# Editing a nanobody against a Clostridia Coat F domain protein

The target was the Coat F domain protein from Clostridia, possibly a single domain of it.

Target sequence: MTQTSDTNHENLEALIAEIEKACLEMYLSERAFQWAQNDPEAVDLAIIRKQAAVEHFDFLIKQAKKTGLKLDKNQLINKILK

Starting nanobody, numbered sequentially along the chain: QVQLVESGGGLVQAGGSLRLSCVVSGSTLGYFKSGWYRQAPGKQRELVAAILIAGTTNYVDSVKGRFTISKDNAKKTVYLQMNSLKPEDTADYFCNLDSIFPGGPAVWGQGTQVTVSS

Backbone model:
Amino acid sequence: MTQTSDTNHENLEALIAEIEKACLEMYLSERAFQWAQNDPEAVDLAIIRKQAAVEHFDFLIKQAKKTGLKLDKNQLINKILK
Amino acid sequence: QVQLVESGGGLVQAGGSLRLSCVVSGSTLGYFKSGWYRQAPGKQRELVAAILIAGTTNYVDSVKGRFTISKDNAKKTVYLQMNSLKPEDTADYFCNLDSIFPGGPAVWGQGTQVTVSS
Repeated sequence: MTQTSDTNHENLEALIAEIEKACLEMYLSERAFQWAQNDPEAVDLAIIRKQAAVEHFDFLIKQAKKTGLKLDKNQLINKILK
Repeated sequence: QVQLVESGGGLVQAGGSLRLSCVVSGSTLGYFKSGWYRQAPGKQRELVAAILIAGTTNYVDSVKGRFTISKDNAKKTVYLQMNSLKPEDTADYFCNLDSIFPGGPAVWGQGTQVTVSS
């Protein structure tokens, strides 16, 4: 009953890819909020989407930190979005 | 220690195509934003194309619709397909990996020369 280090790296790589996607979704949901002007239903939806994107990103960061990664949330966002 | 080896450059006539390859050793691609940069004589190095970990791509305006960045995680290789080449694409092309981890180093290859004759 032995797992290889490749399996652990694949799980970590998948988590990192999900963090990247969540970061991009936070950016996109903010853009959608800016474009939703003058439509109250669209504004309400955009607010909910942004809140969910932020919480999802924060959850994934917590999962990554449990693996022992040293992550700074702001530095990570900057590396992904720049 | 991560190392990059570019290949696929050469001399090509305007309107032609080349495919650049960047083979990565010493790590997987899964921790890196990957990109191709170019530097013409007397000019600063500029970003040409980037591909993010999950596969989102972006390009400098002058190559949109002509160049395509891609990667093969299993082969640890990043590609740049260059179509409809113009003399102004003449440059030394460099592969770059930028670690997503804070403090992780950016890694560069030695470059591969592309010369487009008119």

All structures and changes in binding described here were predicted, not measured.

1. Predicted affinity after editing Lys33 to Arg in CDR1 stood level with that of the starting design, which remained the current lead. Lysine had hydrogen-bonded to the backbone of target Lys82. Arginine instead formed a salt bridge with target Glu20 and both touched Ile80 and bonded to its backbone. Losses elsewhere, including binder Leu52 against target Leu24, may have offset this.

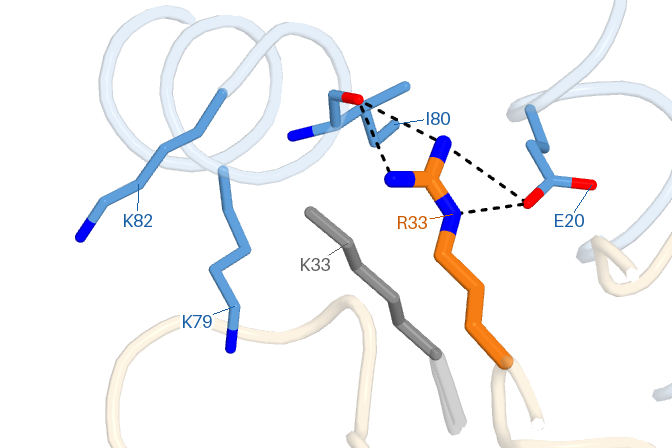
Lys33 to Arg near target Glu20, Lys79, Ile80 and Lys82, with the old side chain gray, the new one orange and target residues blue. In every panel, a dashed line is a polar contact in that particular model; a bond that most other predictions lack is treated as absent in the text.

2. Given Gly103 to Asp in CDR3, the binder was expected to bind better, and this variant became the current lead. Neither residue made a steady contact with the target, so the contacts did not explain the gain.

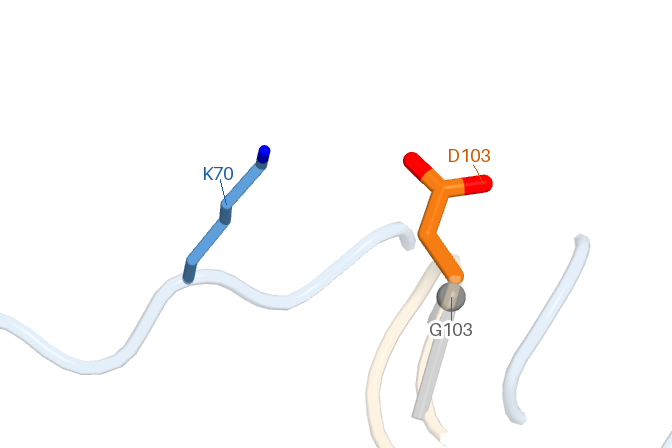
Gly103 to Asp beside target Lys70.

3. The form with Tyr31 to Thr and Ile100 to Leu was predicted to grip about as tightly as the current lead, and was not kept. Tyrosine had hydrogen-bonded to target His9 and covered Leu12, Glu13 and Ile16, whereas threonine only grazed Glu13. Binder residue 100 moved from target Ile16 and Leu76 to Lys79 and Ile80. Binder Phe101 picked up Ile16, perhaps compensating.

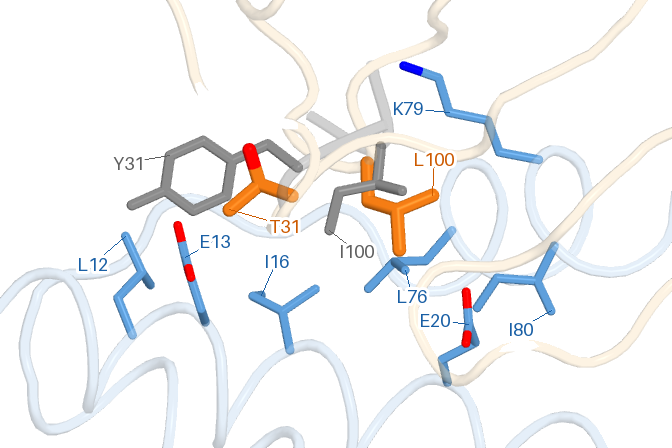
Tyr31 to Thr and Ile100 to Leu with target Leu12, Glu13, Ile16, Leu76, Lys79 and Ile80.

4. For the binder carrying Asn58 to Lys in CDR2, predicted association was on par with the current lead, which stayed. Asparagine had made no lasting contact, while lysine hydrogen-bonded to the backbone of target Ile80 and Leu81. New bonds alone did not guarantee a gain.

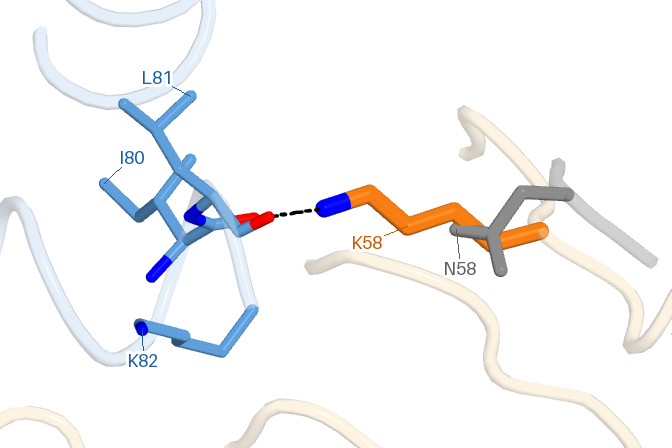
Asn58 to Lys near target Ile80, Leu81 and Lys82.

5. For the Tyr31 to Leu variant, predicted binding strength shrank, and the edit was dropped. No reliable pose emerged. Leucine could not supply tyrosine's hydrogen bond to target His9, but threonine had lost that bond in step 3, alongside another edit, at no net cost. The cause therefore remained unclear.

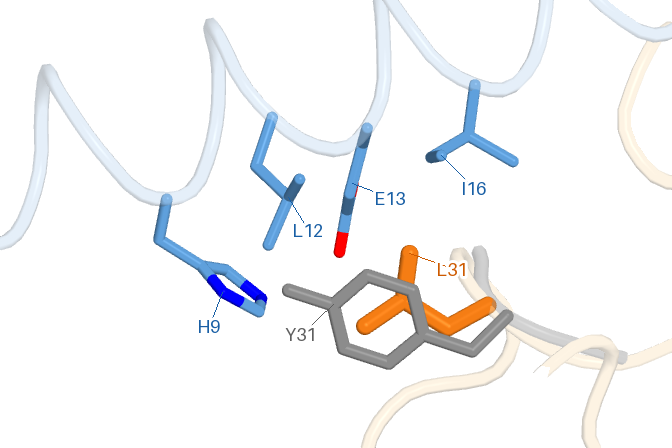
Tyr31 to Leu near target His9, Leu12, Glu13 and Ile16.

6. Predicted affinity after Lys33 to Glu stood far below that of the current lead, and the edit was discarded. Lysine had bonded to the backbone of target Lys79 and Lys82; the variant could not be placed with confidence. Since arginine was tolerated, the site probably favored a positive hydrogen-bond donor. Glutamate cannot donate to backbone carbonyls and may have been repelled by target Glu20.

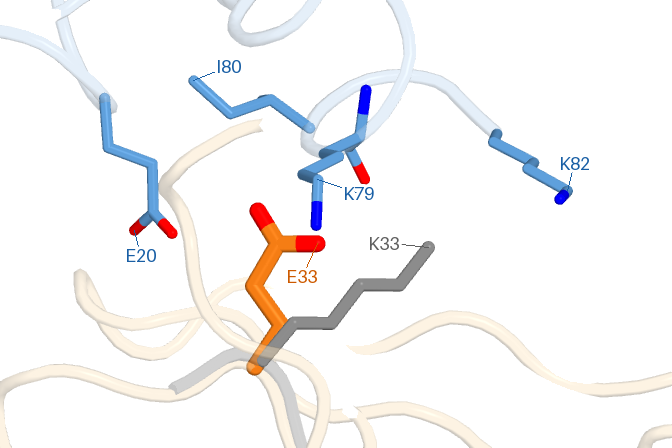
Lys33 to Glu, laid onto the earlier design's pose, near target Glu20, Lys79, Ile80 and Lys82.

7. Given Ala54 to Gln, Phe101 to Lys and Pro102 to Asp, the binder was expected to bind worse, and the set was dropped. Alanine had rested on target Lys21, phenylalanine on Leu69 and Leu71, and proline along Lys70 to Asp72. The variant's pose was uncertain. Placing a charge against two leucines was a plausible cost, though no edit was isolated.

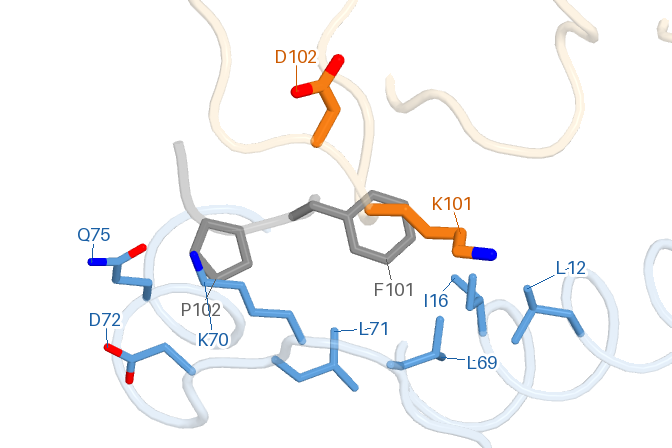
Phe101 to Lys and Pro102 to Asp, laid onto the earlier design's pose, near target Leu12, Ile16 and Leu69 to Asp72.

8. The form with Phe32 to Ile, Pro102 to Val and Gly104 to Val was predicted to grip more tightly and became the current lead. Ile32 packed against target Ile16 and Ile80, where phenylalanine had made no steady contact. Val102, which unlike proline has a backbone NH, formed a backbone-to-backbone hydrogen bond with target Lys70. Val104 had no stable partner. Binder Leu29 gained target His9 and Leu12, while binder Thr28 and Tyr31 lost Glu13. The credit belonged to the set as a whole.

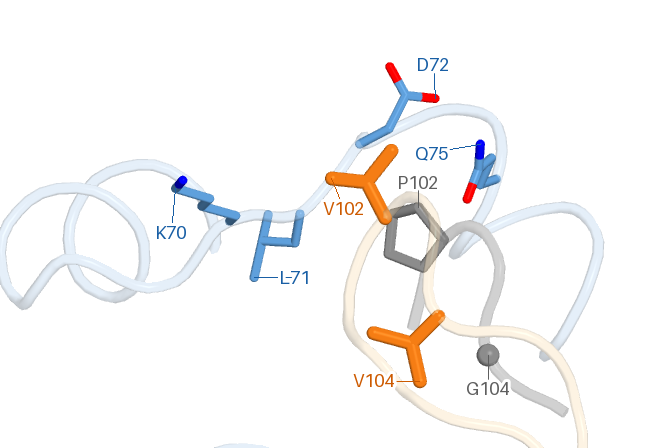
Pro102 to Val and Gly104 to Val near target Lys70, Leu71, Asp72 and Gln75.

9. For the binder carrying Leu52 to Ile, Gly55 to Ala and Asn58 to Asp, predicted association was disfavored relative to the current lead, which stayed. The pose shifted: residue 52 left target Glu20 and Ile80 for Tyr27, and residue 58 traded the backbone of target Lys82 for Tyr27 and a salt bridge with Arg31. Ala55 made no steady contact. Binder Leu29 and Ile32 lost target Leu12 and Ile16, respectively, suggesting that the new contacts did not repay the lost hydrophobic packing.

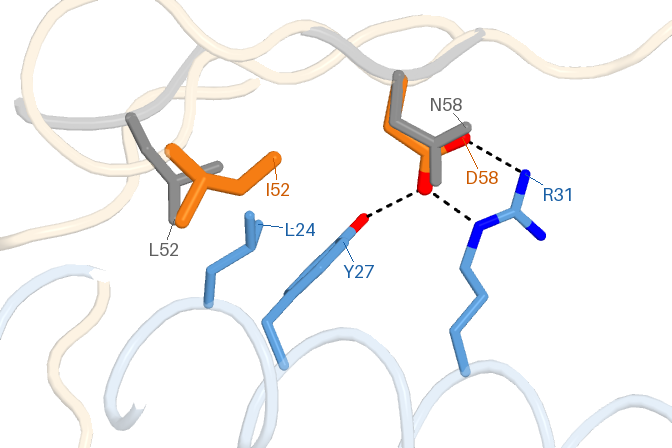
Leu52 to Ile and Asn58 to Asp near target Leu24, Tyr27 and Arg31, with the old binder laid onto the new pose.

10. For the Gly55 to Ser variant, predicted binding strength persisted, and the current lead was unchanged. Both residues merely brushed target Glu20, so the hydroxyl apparently added little. Binder Asn58 lost its bond to target Lys82 without evident cost.

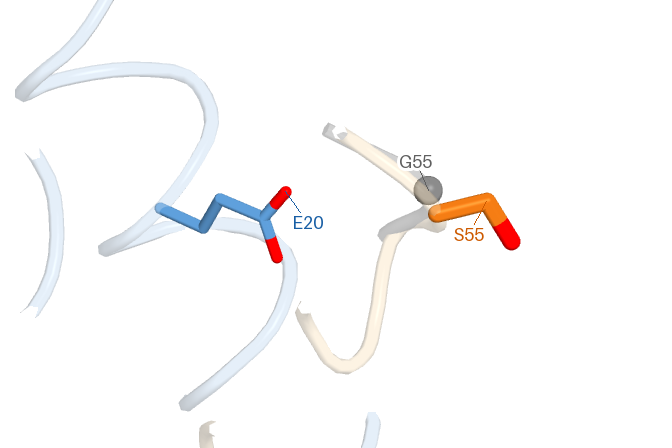
Gly55 to Ser beside target Glu20.

11. Predicted affinity after Ala54 to Asp and Asp103 to Glu stood far below that of the current lead, and both were discarded. No trustworthy pose was found. Alanine had nestled against target Ala17, Glu20 and Lys21, while Asp103 had no steady contact. Crowding and repulsion beside Glu20 were plausible, but the two edits could not be separated.

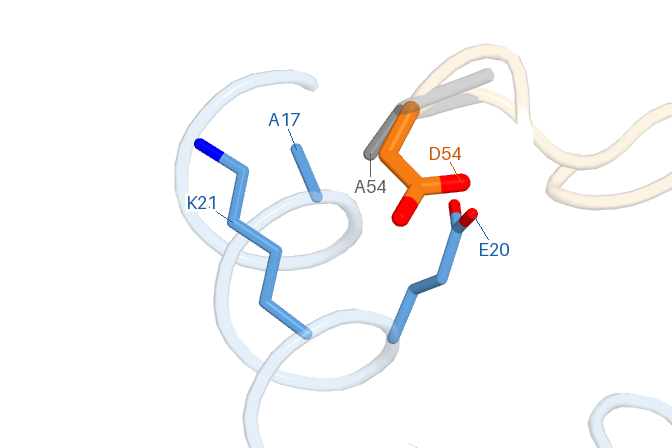
Ala54 to Asp, laid onto the earlier design's pose, near target Ala17, Glu20 and Lys21.

12. Given Lys33 to Arg and Asn58 to Lys together, the binder was expected to bind better, and this became the current lead. Arg33 bonded to the backbone of target Lys79, which lysine had only skimmed. Lys58 replaced asparagine's bond to target Lys82 with bonds to the Ile80 and Leu81 backbone, and lay against Leu81 and Lys82. Each edit had been neutral alone in an earlier design, so the gain may have required the pairing or the intervening edits.

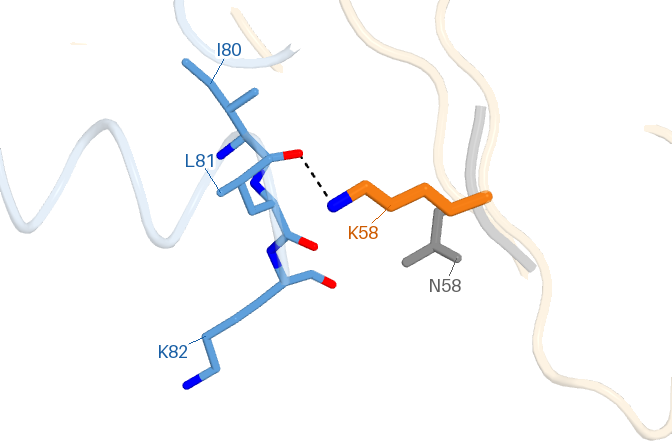
Asn58 to Lys with target Ile80, Leu81 and Lys82.

13. The form with Leu52 to Asn and Asp103 to Arg was predicted to grip far less tightly, and was dropped. It gave no dependable pose. Leucine had packed against target Glu20 and Ile80, and Asp103 had by now formed hydrogen bonds with target Gln75. Either losing nonpolar surface or reversing the charge could have been responsible.

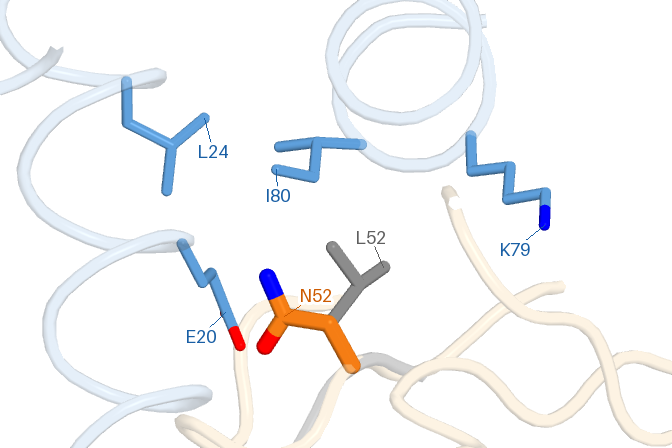
Leu52 to Asn, laid onto the earlier design's pose, near target Glu20, Leu24, Lys79 and Ile80.

14. For the binder carrying Ile32 to Phe and Ala54 to Ser, predicted association was strongly disfavored relative to the current lead, which stayed. The variant's placement was unresolved. Restoring phenylalanine may have undone the packing on target Ile16 and Ile80, while serine put a polar group into alanine's close fit against Ala17, Glu20 and Lys21. Neither was tested alone.

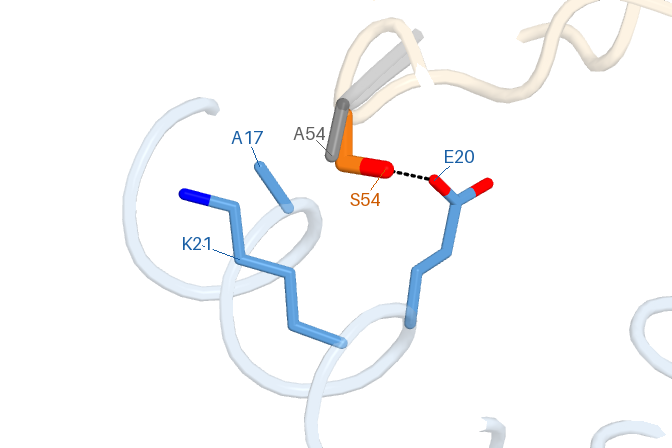
Ala54 to Ser near target Ala17, Glu20 and Lys21.

15. For the Leu52 to Phe variant, predicted binding strength grew, making it the current lead. The ring kept leucine's contacts with target Glu20 and Ile80 and added Lys79, probably filling the space more fully. Binder Leu29 and Ile100 gained target Leu69 and Leu71, respectively, and binder Gly55 bonded to Glu20 through its backbone, although binder Arg33 lost its hydrogen bond.

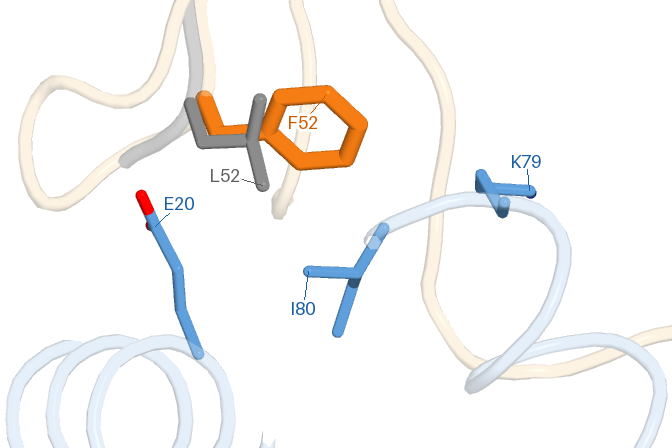
Leu52 to Phe with target Glu20, Lys79 and Ile80.

16. Predicted affinity after Thr56 to Glu in CDR2 stood far below that of the current lead, and the edit was discarded. Threonine had bonded to target Glu20 through both backbone and side chain, and touched Leu24. Glutamate kept only the backbone bond, and binder Gly55 lost its own. Replacing a hydroxyl partner of Glu20 with a like charge probably explained the drop.

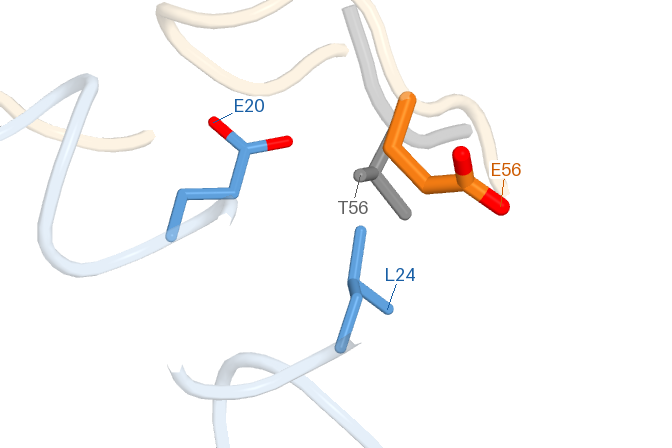
Thr56 to Glu near target Glu20 and Leu24.

The best design came from step 15 and carried Phe32 to Ile, Lys33 to Arg, Leu52 to Phe, Asn58 to Lys, Pro102 to Val, Gly103 to Asp and Gly104 to Val. It was predicted to bind far better than the start, with moderate confidence in the modelled interface.

Final sequence: QVQLVESGGGLVQAGGSLRLSCVVSGSTLGYIRSGWYRQAPGKQRELVAAIFIAGTTKYVDSVKGRFTISKDNAKKTVYLQMNSLKPEDTADYFCNLDSIFVDVPAVWGQGTQVTVSS

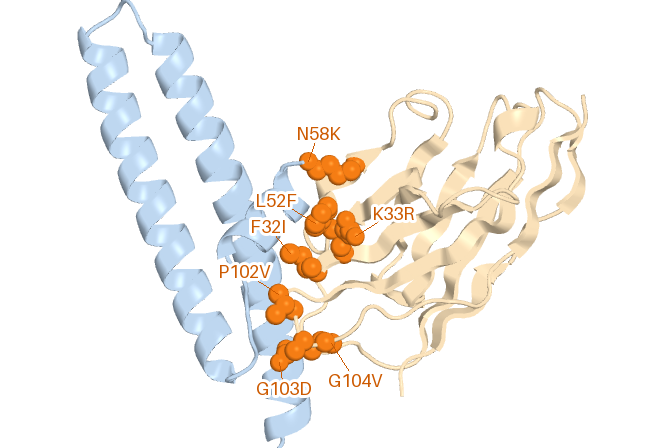
The whole final complex, with the target pale blue, the binder pale orange and side chains that differ from the start as orange spheres.

The predictions favored nonpolar cover for target Leu12, Ile16, Leu69, Leu71, Leu76 and Ile80, supplied by binder Leu29, Ile32, Ile100 and Phe101, with an aromatic ring at binder position 52. Around target Glu20, they favored backbone hydrogen bonds from binder residues 53 to 56 and a hydroxyl at 56. Small Ala54 also seemed preferred, although it was only replaced alongside other edits.

At the target's C-terminal end, the favored arrangement had long, positive side chains at binder positions 33 and 58, plus a salt bridge from binder Asp98 to target Lys79. Along target Lys70, it had a backbone bond from binder Val102, followed by Asp103. The clearest things to avoid were acidic side chains at binder positions 33 and 56, both near target Glu20. Less certainly, the predictions also disfavored polar or charged replacements at binder positions 52, 54 and 101.